User: What surface of the target does this antibody Fv cover?

The target, an integrase from Gammaproteobacteria: MVSLSVNITNAAVISALIRAETLIMFLSAKGVQVKSVSLRHAQPVIRIARHAWCDEIKKQGRARFDHTGNDRFGRFRQGVYLDESGCRVVWSESIH

The starting VH and VL: VH: EVQLVQSGAEVKKPGSSVKVSCKASGGTFSKYETSWVRQAPGQGLEWMGGIIVNYGIANYAQKFQGRVTITADESTSTAYMELSSLRSEDTAVYYCARSNYKRIFRIDSWGQGTLVTVSS VL: NFMLTQPHSVSESPGKTVTISCTRSSGDIRGSYVYWYQQRPGSAPTTVIYRNNERASGVPDRFSGSIDSSSNSASLTISGLKTEDEADYYCQSFDNSPSHPVFGGGTKLTVL

This is the structural model for those sequences.
Amino acid sequence: MVSLSVNITNAAVISALIRAETLIMFLSAKGVQVKSVSLRHAQPVIRIARHAWCDEIKKQGRARFDHTGNDRFGRFRQGVYLDESGCRVVWSESIH
Amino acid sequence: EVQLVQSGAEVKKPGSSVKVSCKASGGTFSKYETSWVRQAPGQGLEWMGGIIVNYGIANYAQKFQGRVTITADESTSTAYMELSSLRSEDTAVYYCARSNYKRIFRIDSWGQGTLVTVSS
Amino acid sequence: NFMLTQPHSVSESPGKTVTISCTRSSGDIRGSYVYWYQQRPGSAPTTVIYRNNERASGVPDRFSGSIDSSSNSASLTISGLKTEDEADYYCQSFDNSPSHPVFGGGTKLTVL
């Protein structure tokens, strides 16, 4: 008998990937472009392109902004949405 | 909308094991994470572990690692929690709680609780 | 790996306002959502507040939730207290490694 329970140390990472895939499918259905996915301490971070969906999240009061920076084209900030799946969705947007 | 019905109260001796069941009706059990939370008399809520049923992935609180086993049977929409090597400190009401696995932060429903009494 | 600390008990008169605090010991309170549960004697918990400040269906608008990042805490505020509000109240957040619920110690609300 082969017991996969011996390798339960990866359960958190596997659970995180399952939740990320599910959220990416939802975002894809909304027409949102996913740029990358990373794990930070087993928490998925899904980076997306700016989209009208981000504006809906902001309108609902569910966006936070945790970084302000500058590049050659002006000021930028990072929008952050914490999903109840445990995933973070992040995007960059310009500040005028 | 999802109802969780747990097995009846049990009286156990120290050193024995208990297995509590949690049957879901309404909704889709295979799409949910089932958690087990206990409450000792006069005390607060303590998470013991949980399982994402359709993937068979169980996670346990470190305090209970090695003594608790959480399983599920999709065909009967029933989750189980087995706690071994019982001590008097394990006397508590044991709740199952359910969340959509897409919203693990949000508990959608609680079972009625199962009193387990551990006494000599 | 953190704890949520609540006062053991609070009491107040009918018609008054009470605030129950929930302080996170480490990590930013905004790193997860906070949920609030009401538990009446002999009953299972029921959700009062979702996602920091959203009332569950059927919960009166005199119940509200808030977050204070400067004190790293969440609060449940109940205005216009009624005797039916007498219960135990628990806050809950999540640890992300692995993702699992963390409960506060609970607060017994007495309405005198």

Model: It covers a helical face running from A11 to T22 and a neighboring strand and loop from L82 to G86, with Q43, R62 and R88 around the edge. The structures of the complex are predictions, and every effect on binding is judged from them, with nothing measured. Numbering is sequential along each chain. Binder residues carry VH or VL, and residues without a chain label belong to the target.

User: What does VL S32N do to the starting design?

Model: Predicted affinity is higher, and this mutant becomes the current lead. The serine only grazes L82, whereas the longer asparagine rests against it. Elsewhere, VH N59 gains contact with A11 and hydrogen bonds to S15 and the A12 backbone, so a shift in the pose may contribute.

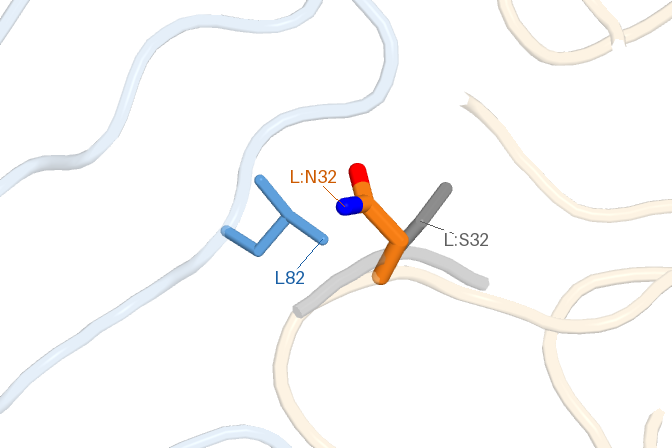
VL S32N beside L82, with the old side chain in gray, the new one in orange and the target in blue. Throughout, dashed lines are the polar contacts of just the one model drawn; the text follows the consensus of the predictions, so the two can differ.

User: What about VH Y101L, VH K102R and VL S99A together?

Model: They are expected to help, and all three enter the current lead. The arginine keeps the lysine's contact with T22 and backbone hydrogen bond to S85, while reaching L23 and F26 and forming a salt bridge with D83. The leucine gives up the tyrosine's packing against I18 and T22 and its hydrogen bond to T22, and VL A99 just brushes R19. VH K31 also gains a salt bridge with E21. The credit cannot be assigned to any one mutation.

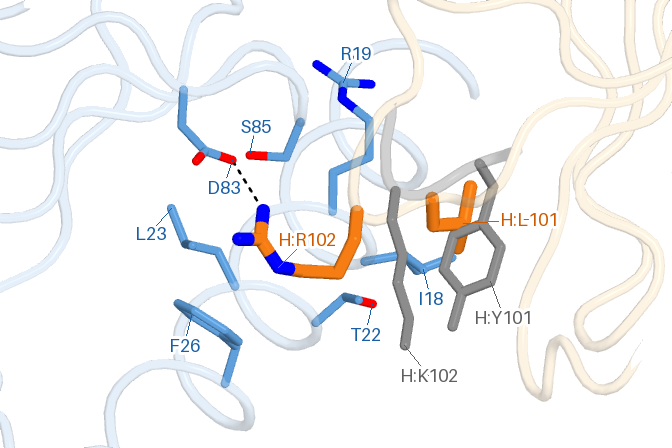
VH K102R and VH Y101L with target I18, R19, T22, L23, F26, D83 and S85.

User: How does a mutant with VH K31E, VH F105N and VH R106Y fare?

Model: It ranks worse and is dropped. The salt bridges from VH K31 to E21 and from VH R106 to E84 disappear. The asparagine preserves the backbone bond to E84 but lacks the ring's contacts with L82 and G86. Removing positive partners for acidic target residues is a plausible cause, though the mutations are not separated.

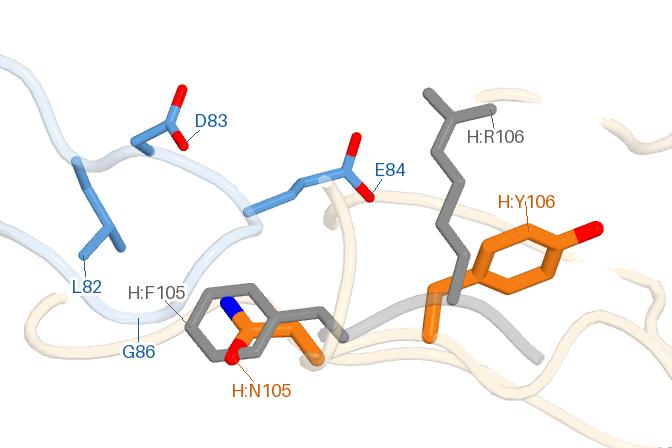
VH F105N and VH R106Y near target L82, D83, E84 and G86.

User: And VH R103S, VH I104F and VH F105T?

Model: Predicted affinity is about the same, so the current lead stays. VH S103 still touches E84, and VH F104 lies against R19 and S85 as the isoleucine does. VH T105 trades packing against L82 and G86 for another hydrogen bond to the E84 backbone. The main-chain bonds from VH 104 and VH 105 to E84 survive, which may explain the tolerance.

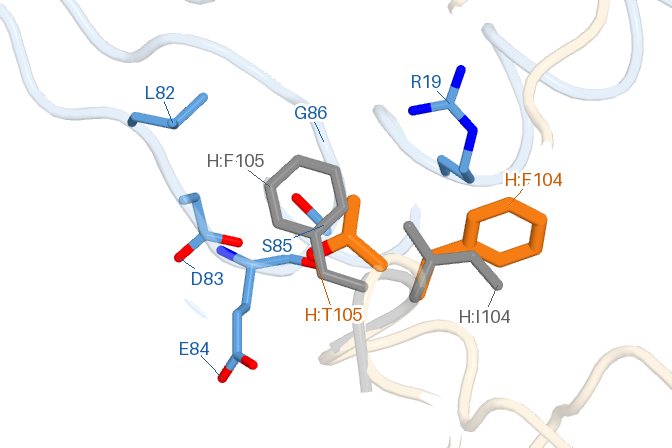
VH I104F and VH F105T with target R19 and the stretch from L82 to G86.

User: What happens with VH R102E, VH R103S and VH F105L?

Model: The mutant ranks level with the current lead and is not kept. The glutamate loses the arginine's salt bridge to D83 and its contacts with T22, L23 and F26, retaining the backbone bond to S85. The serine only skims E84, while the leucine reproduces the phenylalanine's contacts. The contacts do not explain why losing so much costs so little.

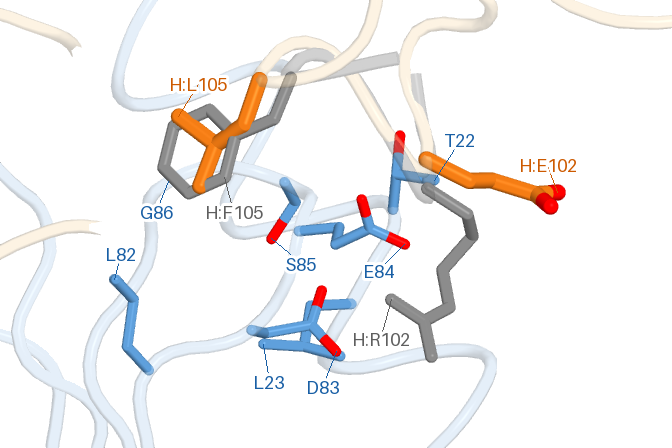
VH R102E and VH F105L with target T22, L23 and L82 through G86.

User: Does VH A58T change anything?

Model: It is expected to make no real difference and is left out. Alanine and threonine both make only glancing contact with A11. New hydrogen bonds from VL R51 and VL N53 to R62 bring no evident benefit.

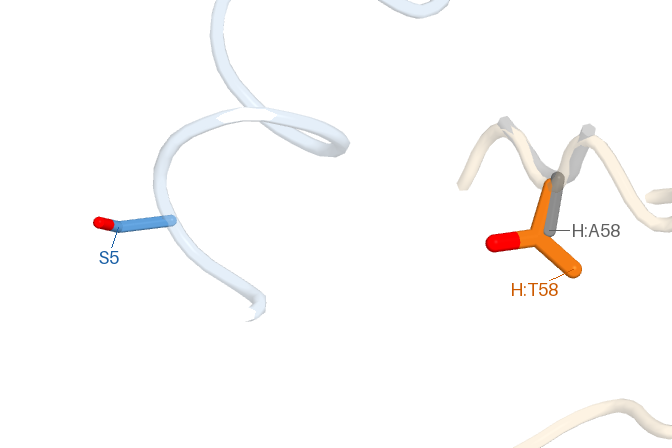
VH A58T next to target S5.

User: What about VH N59T, VH L101S and VH R106K?

Model: Predicted affinity is far lower, and the current lead stands. The threonine still meets A11 but loses the asparagine's hydrogen bonds to S15 and the A12 backbone. The serine gives up the leucine's light touch on I18. The lysine, although positive, fails to keep the arginine's salt bridge with E84, perhaps because it lacks the reach and forked shape. Any of these losses could contribute.

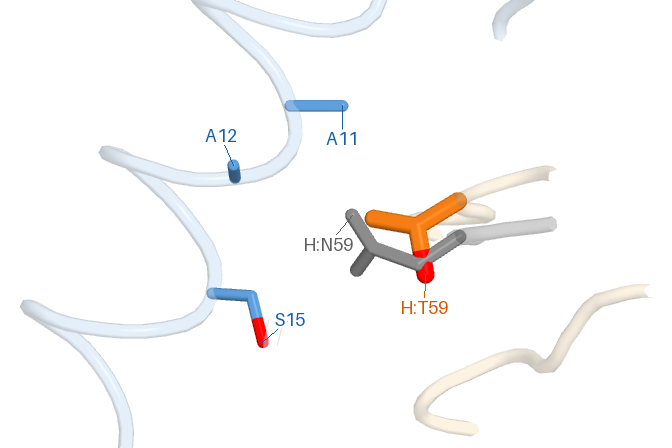
VH N59T with target A11, A12 and S15.

User: How does VL G31T compare?

Model: It ranks about the same and is not adopted. This position hydrogen bonds to R88 through its backbone, which threonine can do just as glycine does. VH R102 loses contact with L23 at no apparent cost.

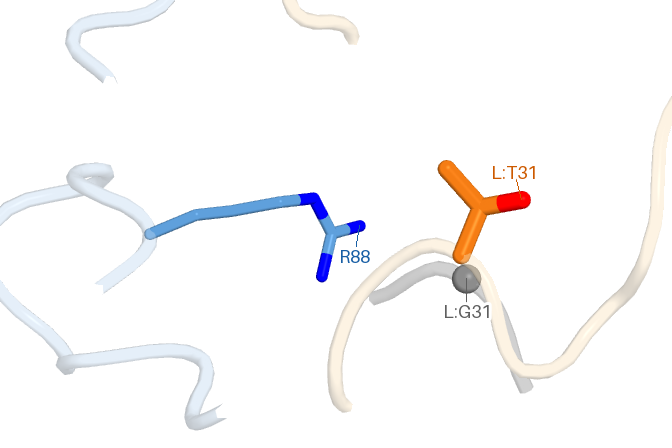
VL G31T beside target R88.

User: And VH Y55I and VH F105Y with VL E54I?

Model: By the model, this mutant is less likely to bind, so it is set aside. VH I55 still rests on I18, and VH Y105 keeps the phenylalanine's contacts. VL I54 cannot form the glutamate's salt bridge with R62, and VL P98 loses its packing against A12. Those are the visible losses, but a poorer fit of either VH side chain remains possible.

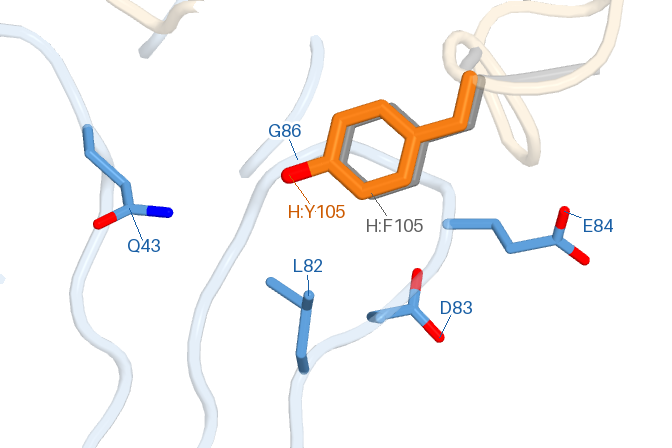
VH F105Y with target Q43, L82, D83, E84 and G86.

User: What do VH I104F and VH F105T do alongside VL P98L?

Model: This mutant ranks better and becomes the current lead. The VH pair behaves as before, holding the E84 backbone while the threonine exchanges packing for a hydrogen bond. VL L98 touches A12 less than the proline does, but its neighbors engage: VL F94 with R19, VL N96 with A42 and VL A99 with A12. Meanwhile, VH N59 loses its hydrogen bonds. Since the VH pair is neutral alongside VH R103S, the gain plausibly involves VL P98L resettling its loop, possibly in concert with that pair.

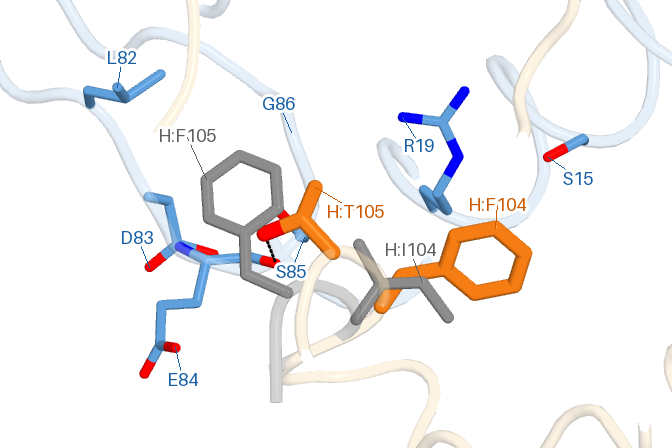
VH I104F and VH F105T with target S15, R19 and L82 through G86.

User: What about VH T28S, VH R102E and VH R103S?

Model: Predicted affinity is essentially unchanged, and none is carried forward. VH 28 has no stable target contact either way, and VH S103 still meets E84. The glutamate loses the arginine's packing, its D83 salt bridge and this time the S85 backbone bond too. Closer contacts of VH L101 with I18 and VH R106 with E84 may compensate, but the arginine again looks dispensable.

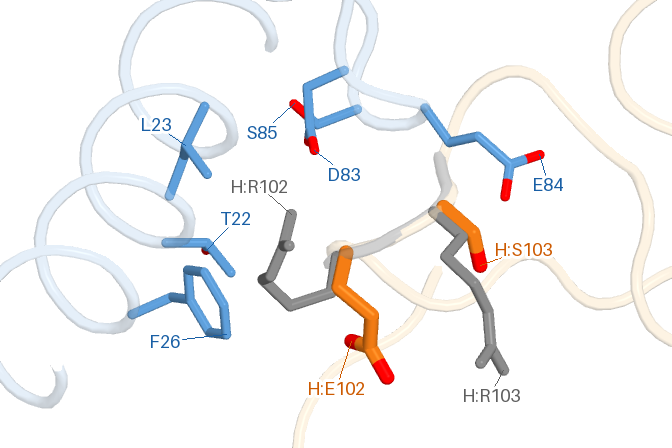
VH R102E and VH R103S with target T22, L23, F26, D83, E84 and S85.

User: What does VH L101D do alone?

Model: It is expected to hurt, so the leucine stays. Leucine lightly touches I18, T22 and S85, whereas aspartate finds no lasting partner, and neighboring VH R102 loses its backbone bond to S85. A likely reason is that an unpaired negative charge sits poorly between a partly hydrophobic helix and an acidic loop.

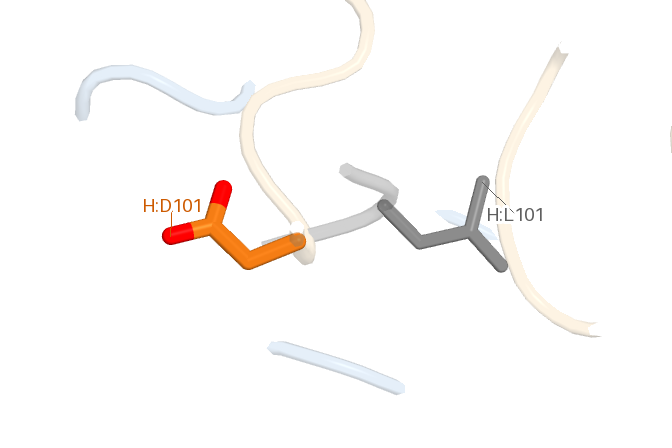
VH L101D, with the old binder laid onto the new pose and no target residue near enough to draw.

User: How about VH T28S, VH I57V and VH R103S?

Model: The model finds this mutant about as likely to bind as the current lead, which is retained. The valine touches V6 and I18 as well as the isoleucine's partner, I14. VH S28 makes no stable contact, and VH S103 remains against E84. Touching more residues need not improve a prediction.

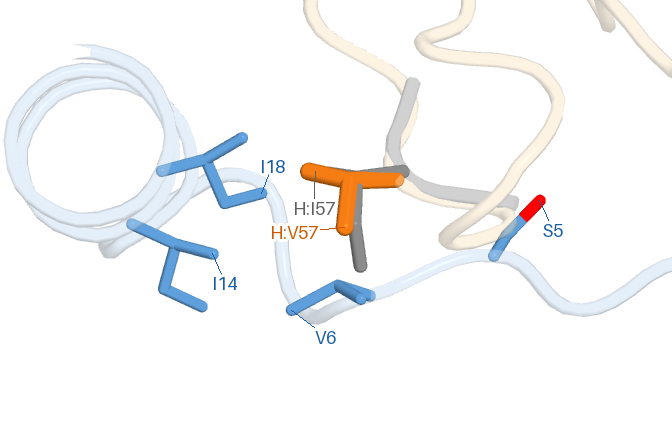
VH I57V among target S5, V6, I14 and I18.

User: And VH G56D with VL R30G and VL E54Q?

Model: The ranking hardly moves, so they are not kept. Like the glycine, the aspartate merely skims the target's N-terminal segment. VL R30G removes a positive charge near R64, while VL E54Q removes the salt bridge with R62. These effects may cancel, or both may be small.

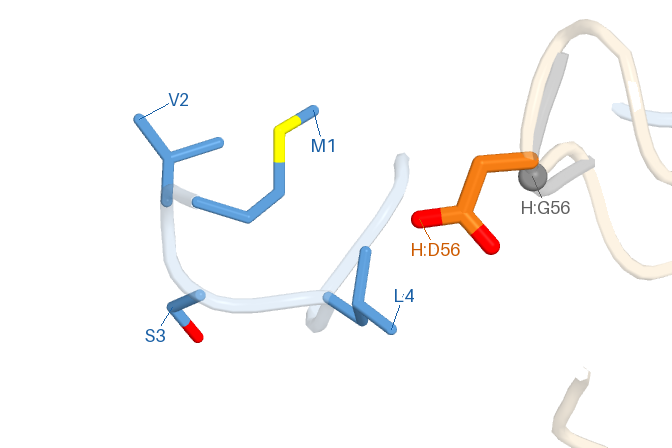
VH G56D near target M1, V2, S3 and L4.

User: What does VH R103S do by itself?

Model: Predicted affinity holds steady, and the current lead is unchanged. Serine contacts E84 as arginine does, and new backbone hydrogen bonds from VL R30 and VL G31 to R88 add no clear advantage. The long, charged side chain appears unnecessary here.

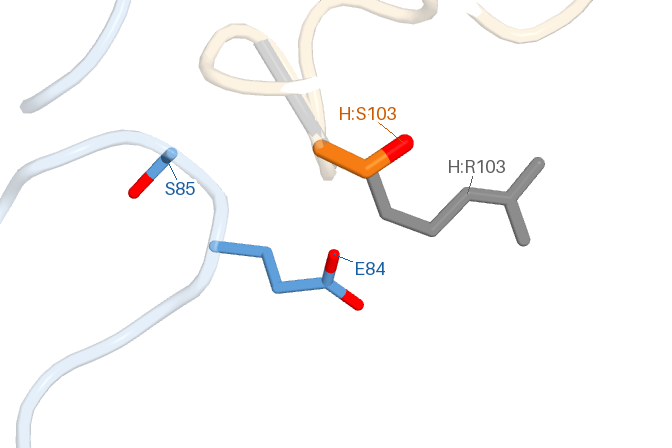
VH R103S beside target E84 and S85.

User: What about VH G56N?

Model: It is expected neither to help nor to hurt, so the glycine remains. Where glycine brushes S3, L4 and S5, asparagine sits against S3 and hydrogen bonds to it. A bond to a possibly flexible chain end may be worth little.

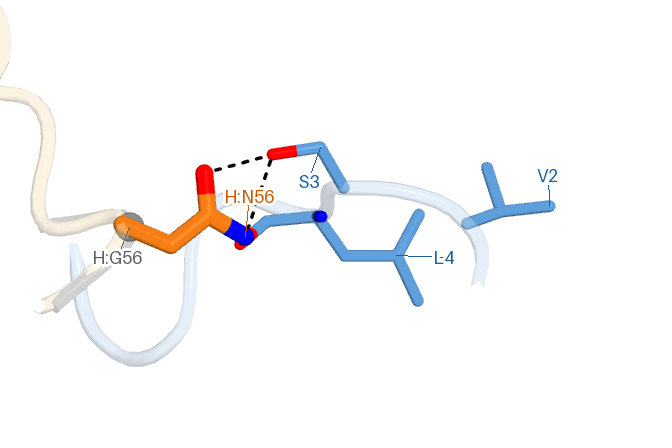
VH G56N with target V2, S3 and L4.

User: Which design comes out best, and what does this target want from a binder?

Model: The best design carries VH Y101L, K102R, I104F and F105T with VL S32N, P98L and S99A. It ranks far better than the start, and its interface is predicted with confidence.

Its sequences are: VH: EVQLVQSGAEVKKPGSSVKVSCKASGGTFSKYETSWVRQAPGQGLEWMGGIIVNYGIANYAQKFQGRVTITADESTSTAYMELSSLRSEDTAVYYCARSNLRRFTRIDSWGQGTLVTVSS VL: NFMLTQPHSVSESPGKTVTISCTRSSGDIRGNYVYWYQQRPGSAPTTVIYRNNERASGVPDRFSGSIDSSSNSASLTISGLKTEDEADYYCQSFDNSLAHPVFGGGTKLTVL

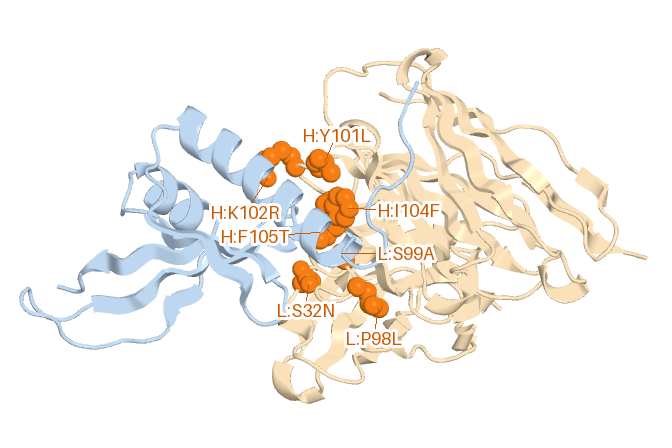
The whole final complex, with the target in pale blue, the binder in pale orange and side chains that differ from the start as orange spheres.

The predictions favor an interface built around target E84. VH 104 and VH 105 pair with its backbone, VH R106 and VL R51 form salt bridges to it, and VL Y35 adds a hydrogen bond. Next door, L82 is held by VL Y33, and asparagine is favored over serine at VL 32. Along the helix, the favored design places hydrophobic side chains: VH I52 at S15, VH Y55 at I18, VH I57 at I14, and VH F104 and VL F94 at R19. Leucine at VL 98 is favored in the company of VH F104 and VH T105.

There is room for variety at VH 56, VH 58, VH 103 and VL 31. Within combined mutants, VH 102 accepts even a charge reversal, and VH 105 takes leucine or threonine with its backbone pairing intact.

The clearest thing to avoid is aspartate at VH 101, where the predictions prefer leucine. They also favor keeping arginine at VH 106, since both mutants that replace it lose its E84 salt bridge and rank worse. That evidence comes from combined mutations, as does the weaker case for leaving VH K31, VH Y55 and VH N59 alone.